# Fitting a nanobody to a roadblock/LC7 domain

The target is a roadblock/LC7 domain-containing protein from Nocardiopsaceae: MNKTGPPSTSPALSALLAEVPGVENVVLCTEGGMVHTLARGADRRGADQLSALGSFLFSGAGRIGSLTRYGAVDHVVIRLRGGGSLLVRPVGEFLRVVMLTRADTPLPRAAVALDRLVQELEGSLPARR

The starting binder is a nanobody: QVQLQESGGGLVQAGGSLRLSCAASGQTSSINFMGWFRQAPGKEREFVALISWHRGYTYYADSVQGRFTISRDNAETTVYLQMNSLKPEDTAVYYCAAPMLRSERSPELEDYWGQGTQVTVSS

Modelled complex:
């Protein structure tokens, strides 16, 4: 069911992220399906779908670390044929950020924005295991 | 719980300057960002400036870029807004805000707000 609730519970951070060019959608989520949308104009159904796919991909990628000597997955990047990219990063032990970029956005700019967001959120959390 | 207290508002002539302060108290170790929003009569509250607390990155609305500067004092958990080249359209109640994660297990971000301080710019 598509929900019509508010896109974000942090108007201040949503307003900040609206000033970052190139970001089409950003969600903060858990593996268990809790979602907080950080992009302007995003609907709840789109946020739910993005979080589910991003979490699935990140958890699935986690096996690479267990099968290699290189340790846990730092992030996932999927380049889309239409030009956009999907980026997934962990935030502490239990959260993930999933970001979708617009087709015309330089990936490095979006990656810097994502990195800054994750670093700040982790700054208030216990050290990652 | 975090409490935010603004100060420094007042009346100033166009072209003048004013410095706002916002001091945070309570469980300030959870703060991720601090900054300023403003609300003119009959208008919606709008973003002015925000600073990332741990790394110090600054963000500004287009309407204030180049005129306003946000800074922080981590030792006293205080953020400042230096407002230069003030215009009548900057007249508003300025609110301090602190968005932060509720917990390491919840994706919800919660905003804490101050009571506001009036800035009036006369021509």
């Amino acid at each position: 069911m598509n929900k019509t609730g508010p896109p974000s519970t942090s108007p201040a951070l949503s307003a900040l992220l609206a000033e970052v060019p190139g970001v089409e959608n950003v969600v903060l989520c858990t593996e268990g399906g809790m979602v907080h949308t950080l992009a302007r104009g995003a609907d709840r159904r789109g946020a739910d779908q993005l979080s589910a796919l991003g979490s699935f991909l990140f958890s699935g990628a986690g096996r690479i670390g267990s099968l290699t000597r290189y340790g846990a997955v730092d992030h996932v990047v999927i380049r889309l044929r239409g030009g956009g990219s999907l980026l997934v990063r962990p935030v502490g032990e239990f959260l993930r950020v999933v970001m979708l970029t617009r087709a015309d956005t330089p990936l490095p700019r979006a990656a810097v924005a994502l990195d800054r967001l994750v670093q700040e959120l982790e700054g208030s959390l216990p050290a990652r295991r | 719980q975090v409490q935010l207290q603004e100060s420094g508002g007042g009346l100033v002539q166009a072209g003048g300057s004013l410095r706002l302060s916002c001091a945070a108290s309570g469980q300030t170790s959870s703060i991720n960002f601090m900054g300023w929003f403003r609300q003119a009569p009959g208008k919606e509250r709008e973003f002015v400036a925000l600073i990332s607390w741990h790394r110090g990155y600054t963000y500004y609305a287009d309407s204030v870029q180049g005129r306003f500067t946000i800074s922080r004092d981590n030792a006293e958990t205080t953020v400042y807004l230096q407002m230069n080249s003030l215009k009548p359209e900057d007249t508003a109640v300025y609110y301090c805000a602190a968005p932060m994660l509720r917990s390491e297990r919840s994706p919800e971000l919660e905003d804490y707000w101050g009571q506001g301080t009036q800035v009036t710019v006369s021509s």

The site includes two helical stretches of the target, one around Ala12 and Leu16 and the other around Glu120, with neighboring strands and loops. The nanobody's CDR1 and CDR2 loops gather near target Glu120, while CDR3 reaches from target Ser10 to Phe94. Numbering runs sequentially along each chain, without an antibody scheme.

All structures and binding effects here are computed predictions, not laboratory measurements. Each variant makes swaps in the template, the best binder so far.

## CDR3 and the loops around target Glu120

What does p.Ser52Trp + p.Tyr57Gly + p.Ser106Thr + p.Leu109Thr do? Binder Ser52 hydrogen-bonds to target Glu120, Tyr57 rests on target Arg116, Ser106 grazes target Met34 and Leu95, and Leu109 meets target Ser10, Leu13, His36 and Leu38. The set is predicted to be very harmful. No reliable pose emerges, perhaps through crowding at 52 or lost packing at 57 and 109.

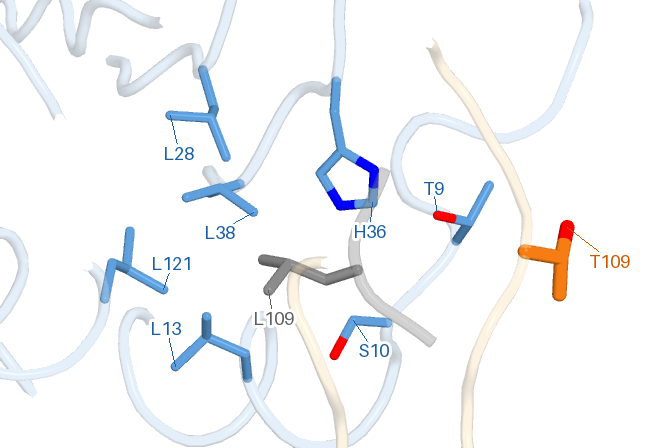
The p.Leu109Thr swap is laid onto the template's pose, old side chain gray and new orange, with target residues including Ser10, Leu13, His36 and Leu38 in blue. These views use one predicted model apiece and draw its polar contacts as dashes; a bond that most other predictions lack is treated as absent in the text.

How does p.Leu109Gly fare alone, removing the side chain from that same patch? The calculation strongly disfavors it and cannot place the binder with confidence. Leucine probably supplies hydrophobic packing, and glycine may also loosen the loop.

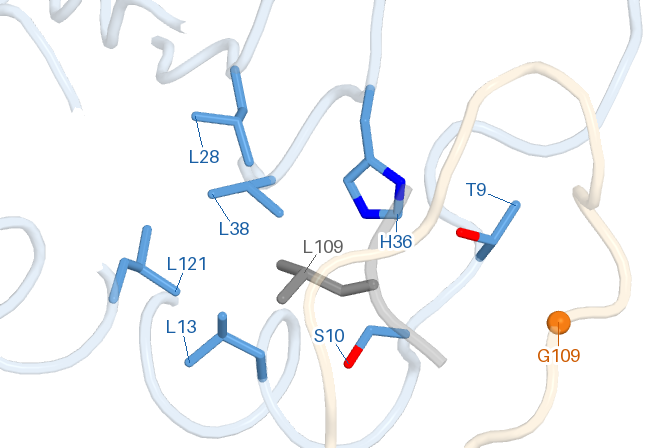
Overlaid on the template's pose, p.Leu109Gly appears beside target Ser10, Leu13, His36 and Leu38.

Binder Phe33 lies against target Leu13, Leu16, Leu117 and Glu120, while Arg55 hydrogen-bonds to target Gln119. What follows from p.Phe33Trp + p.Arg55Asn? Affinity is expected to fall sharply, and the pose becomes uncertain. Tryptophan may be too broad for the leucine surface, or asparagine too short to replace arginine.

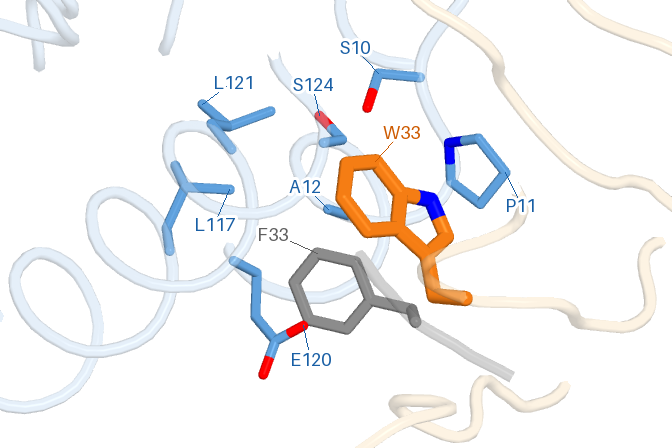
The p.Phe33Trp swap is shown with target Ala12, Leu117, Glu120 and Leu121.

What about p.Ser106Gln + p.Pro107Tyr? Next to the lightly engaged Ser106, binder Pro107 nestles among target Leu28, Cys29, Thr30, Met34, Val35 and Leu95. The modelled interface deteriorates severely, leaving no trustworthy pose. A compact proline that restricts the backbone plausibly suits this spot, though either swap could be responsible.

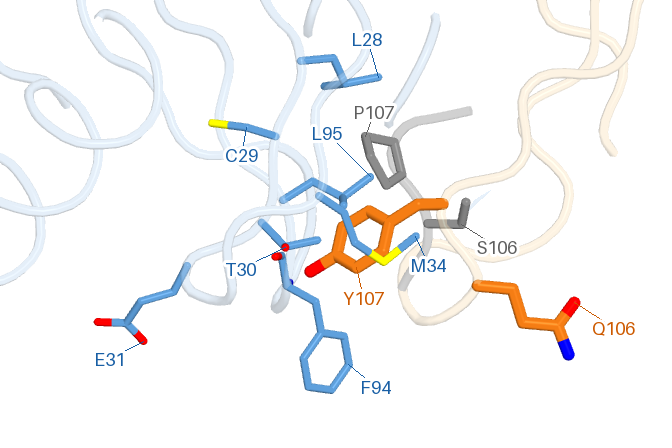
Laid onto the template's pose, p.Ser106Gln + p.Pro107Tyr faces target Leu28, Met34, Phe94 and Leu95.

Serine only skims target Met34 and Leu95, so what does p.Ser106Leu do by itself? It is predicted to be very harmful. No dependable pose remains, and the old contacts do not explain why; the loop may need a small residue here.

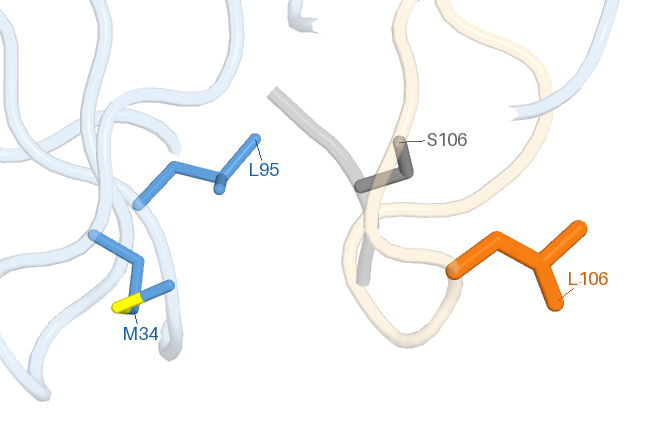
Target Met34 and Leu95 accompany p.Ser106Leu.

Binder Pro99 touches target Ala12. How does p.Pro99Ile fare? It is expected to enhance affinity, and this variant becomes the template. Ile99 covers target Pro11 as well as Ala12, suggesting that a branched hydrophobic side chain fits this nonpolar spot better. Elsewhere, binder His54 gains a hydrogen bond to target Glu120 as Ser52 loses its own.

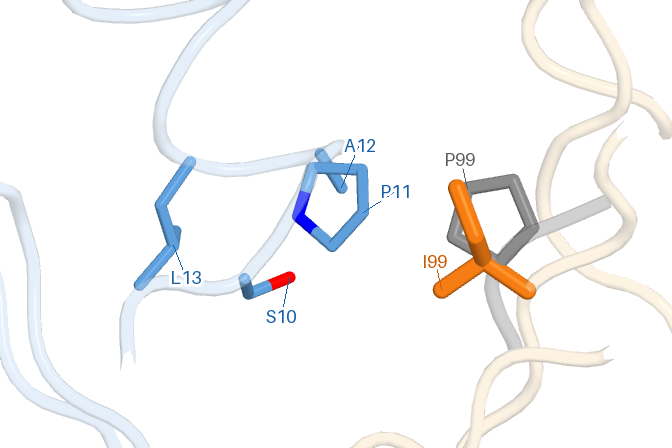
The p.Pro99Ile swap sits by target Ser10, Pro11, Ala12 and Leu13.

## Around target Phe94, Ser124 and Pro126

Binder Ser30 brushes target Ser124, and Glu104 leans on target Phe94 and Pro126. What comes of p.Ser30Gly + p.Glu104Gly? The calculation disfavors the pair. Gly30 keeps the glancing contact, but Gly104 has no lasting partner, and binder His54 lets go of target Gly123 and Ser124. Those losses may account for the decline.

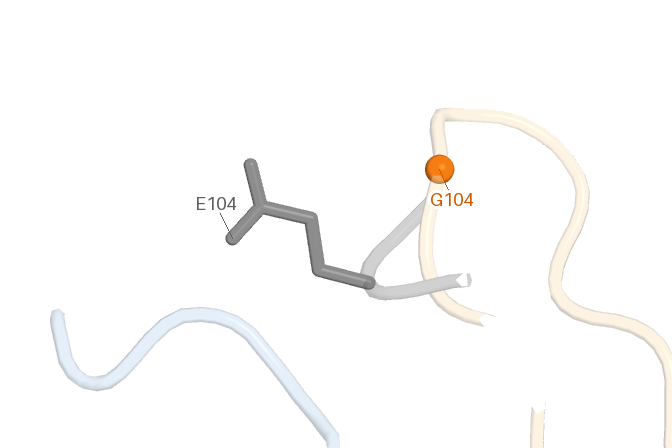
The p.Glu104Gly swap is shown with the old binder laid onto the new pose and no target residue near enough to draw.

And p.His54Phe + p.Glu104Gly? Besides removing the same glutamate, it replaces a histidine that hydrogen-bonds to target Glu120 and the backbone of target Gly123. The modelled interface deteriorates greatly. Phe54 keeps the packing and its backbone bond to target Glu120, but its ring cannot make histidine's polar bonds, and Gly104 only grazes target Phe94. The combined losses may be too much for this template.

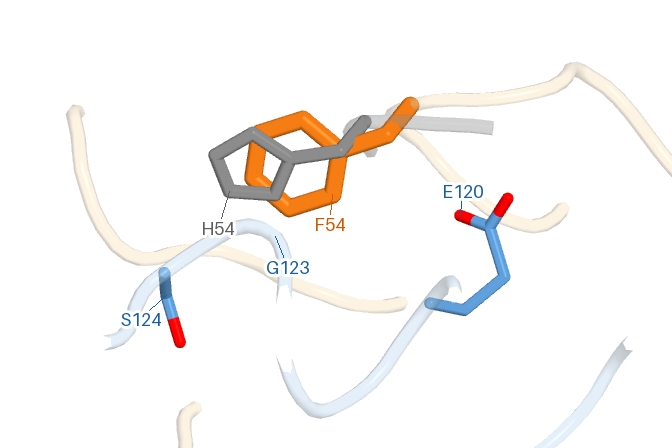
Target Glu120, Gly123 and Ser124 surround p.His54Phe.

What does p.Glu104Gly do alone, taking the side chain off target Phe94 and Pro126? It is expected to reduce affinity. The binder shifts, Gly104 scarcely reaches target Phe94, and binder His54 again leaves target Gly123 and Ser124. In this template, the glutamate seems to help hold an orientation that suits His54.

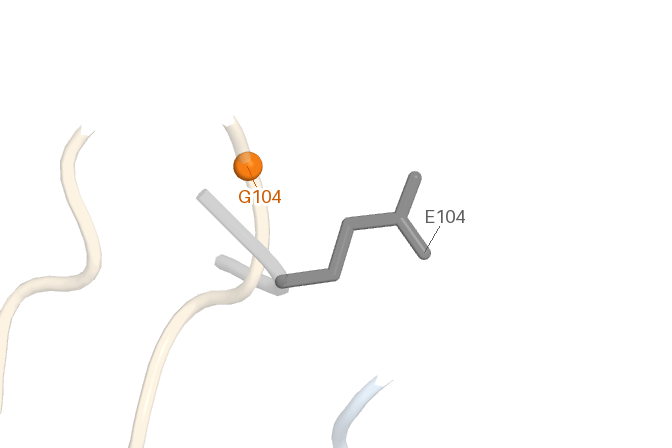
With the old binder superposed on the new pose, p.Glu104Gly has no target residue within drawing range.

How does p.Glu104Tyr + p.Leu109Lys fare? The glutamate lies on target Phe94 and Pro126, and the leucine now touches target Ser10, Leu28 and Thr37. The pair is predicted to be very harmful, with no convincing placement of the binder. A charge near target Leu28 could be costly, although the tyrosine's part cannot be separated out.

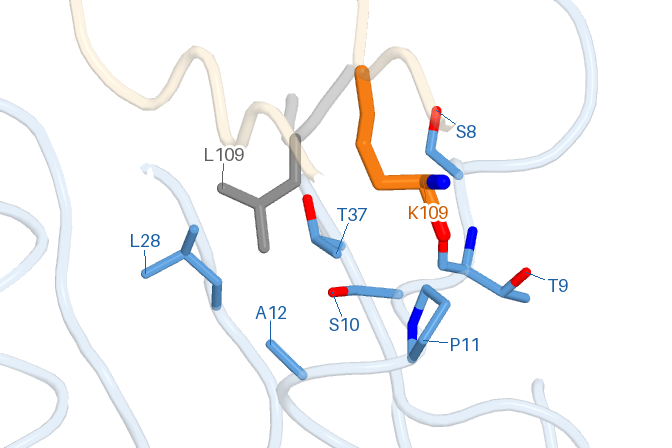
The p.Leu109Lys swap appears with target Ser10, Leu28 and Thr37.

## CDR2 along the Glu120 helix

Binder Trp53, His54 and Arg55 all make backbone hydrogen bonds to target Glu120, while Tyr59 now just skims target Glu19 and Arg116. What happens with p.Trp53Asn + p.His54Ser + p.Arg55Gln + p.Tyr59Trp? The calculation strongly disfavors it. Asn53 and Ser54 still bond to target Glu120, and Trp59 gains a bond to target Glu19. However, Ser54 lacks histidine's packing and Gln55 loses arginine's bonds to target Gln119 and Glu120, which probably outweighs the gain.

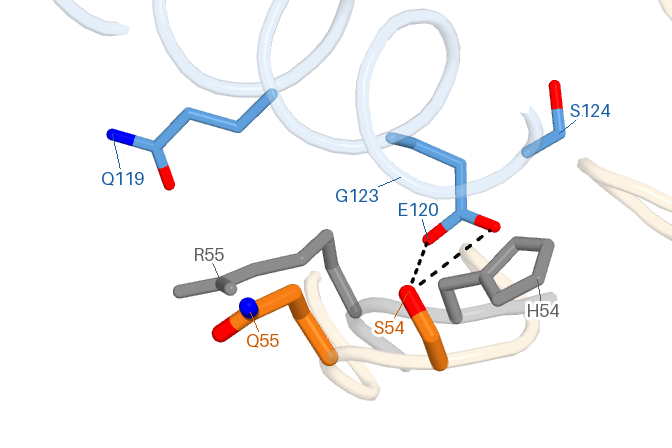
The p.His54Ser + p.Arg55Gln swaps face target Gln119, Glu120, Gly123 and Ser124.

What of p.Ser30Gly + p.Ser52Gly + p.His54Phe + p.Glu110Thr? Binder Ser30 brushes target Ser124, Ser52 rests on target Glu120, His54 spans target Glu120, Gly123 and Ser124, and Glu110 has no steady partner. The modelled interface improves, and all four swaps enter the template. Phe54 lies on target Gly123 and Ser124, both new glycines make only faint contact, and Thr110 stays free. Binder Gly56 gains a backbone bond to target Glu120. Glycine at 52 may let the loop close around that glutamate, but no swap can be credited individually.

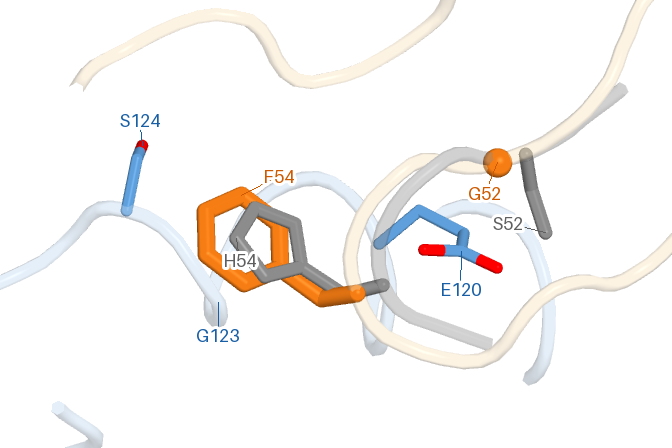
The p.Ser52Gly + p.His54Phe swaps are drawn with target Glu120, Gly123 and Ser124.

What does p.Gly52Ser + p.Phe54His + p.Ile99Pro + p.Thr110Glu do? Binder Gly52 and Phe54 sit along the target's Glu120 helix, Ile99 covers target Pro11 and Ala12, and Thr110 is unengaged. A large loss of affinity is expected, and no credible pose is found. This undoes both earlier gains and leaves the starting sequence with only Gly30 changed, so that glycine seems unlikely to help alone.

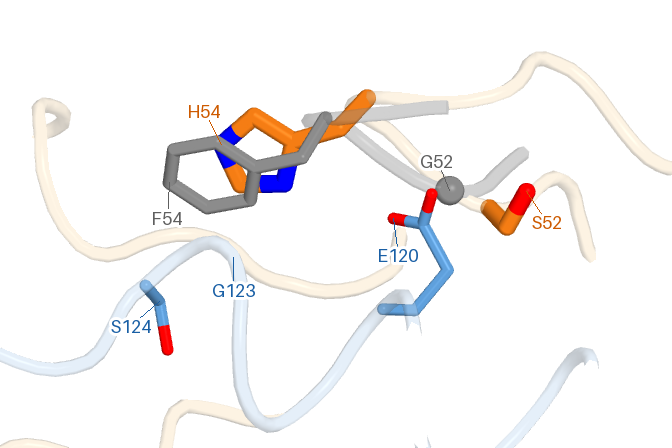
Target Glu120, Gly123 and Ser124 appear beside p.Gly52Ser + p.Phe54His.

## The target's leucine patches and Phe94

Binder Leu109 now contacts target Leu28 and His36. How does p.Leu109Gly fare in this setting? It is predicted to be harmful. A pose survives this time, but it shifts and Gly109 holds no steady contact, again suggesting that leucine helps anchor CDR3.

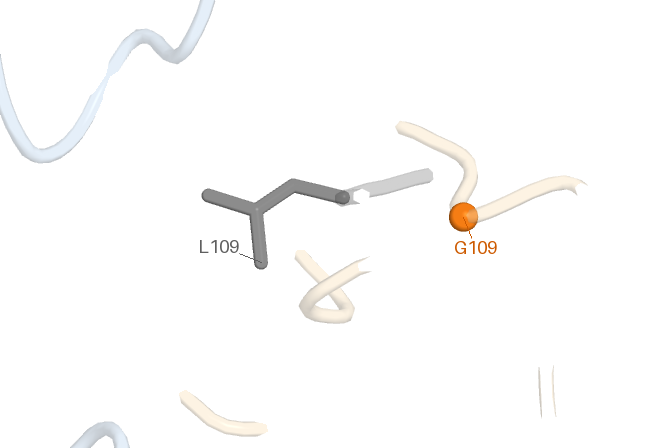
The old binder is laid onto the new pose at p.Leu109Gly, with no target residue close enough to show.

What results from p.Phe33Ala + p.Arg55Ile? Here binder Phe33 covers target Leu117, Glu120 and Leu121, and Arg55 bonds to target Gln119 and Glu120. The pair is heavily disfavored by the calculation, which settles on no reliable pose. Alanine would give up aromatic packing, and isoleucine's side chain cannot hydrogen-bond; either could matter.

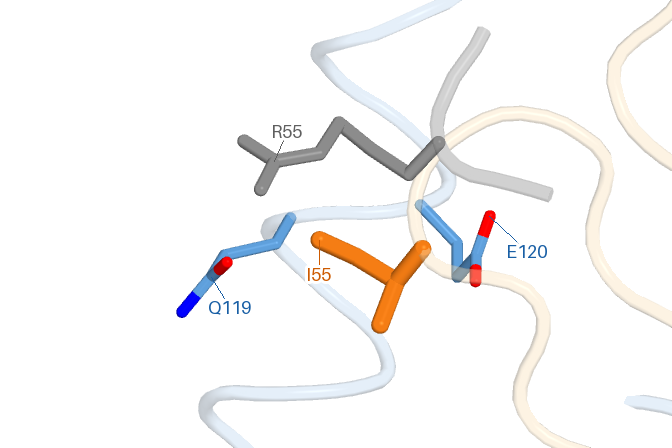
The p.Arg55Ile swap is shown near target Gln119 and Glu120.

Binder Met100 has no stable contact, while Glu104 still rests on target Phe94 and Pro126. What does p.Met100Gln + p.Glu104Gly bring? It is predicted to be helpful, and both swaps are kept. Gln100 remains unengaged and Gly104 grazes target Phe94, but the pose shifts, bringing binder Phe33 onto target Leu16 and binder Phe37 onto target Ala12 and Ala15. The swapped residues' own contacts do not explain the gain. Since Gly104 is disfavored in an earlier template, its effect probably depends on Gln100 or the swaps adopted in between.

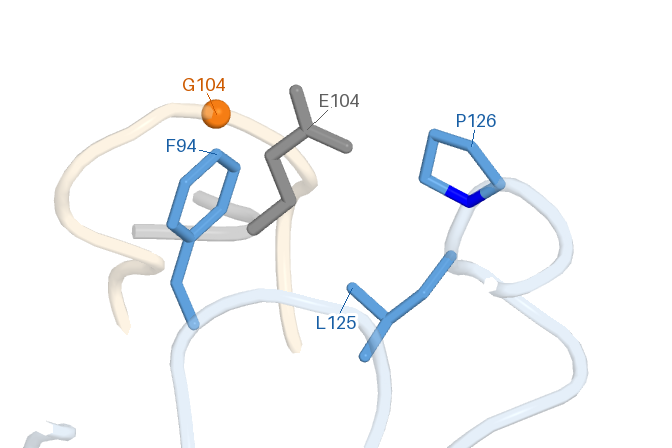
Target Phe94, Leu125 and Pro126 are drawn with p.Glu104Gly.

## The whole interface

That variant is the best overall, and the calculation favors it greatly over the start. It carries p.Ser30Gly + p.Ser52Gly + p.His54Phe + p.Pro99Ile + p.Met100Gln + p.Glu104Gly + p.Glu110Thr.

Its sequence is: QVQLQESGGGLVQAGGSLRLSCAASGQTSGINFMGWFRQAPGKEREFVALIGWFRGYTYYADSVQGRFTISRDNAETTVYLQMNSLKPEDTAVYYCAAIQLRSGRSPELTDYWGQGTQVTVSS

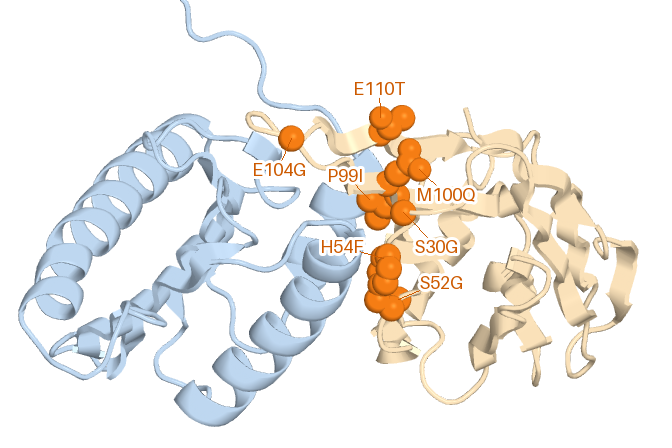
The final complex shows the target in pale blue and the binder in pale orange, with side chains that differ from the start as orange spheres.

The predictions favor a binder whose CDR2 backbone, from 53 to 57, surrounds target Glu120 with hydrogen bonds, while binder Arg55 reaches target Gln119. Phenylalanine at 54 is favored in a set that includes glycine at 52. Binder Asn32 and Asp111, never varied, add modelled hydrogen bonds to target Ser124 and Ser10, respectively.

They also favor well-fitted nonpolar side chains on the binder: Phe33 against target Leu16 and Leu121, Ile99 on target Ala12 and Leu13, Pro107 by target Phe94 and Leu95, and Leu109 near target Leu13 and His36. Single swaps support Ile99, Leu109 and the small Ser106; the evidence for Phe33, Arg55 and Pro107 comes from combinations.

The calculations argue against glycine at 109 and leucine at 106 and, less directly, against bulk at 52 or 107 and replacing Phe33 or Arg55. Phe54 and Gly104 each appear in both favored and disfavored variants, so they are best judged together with the rest of the sequence.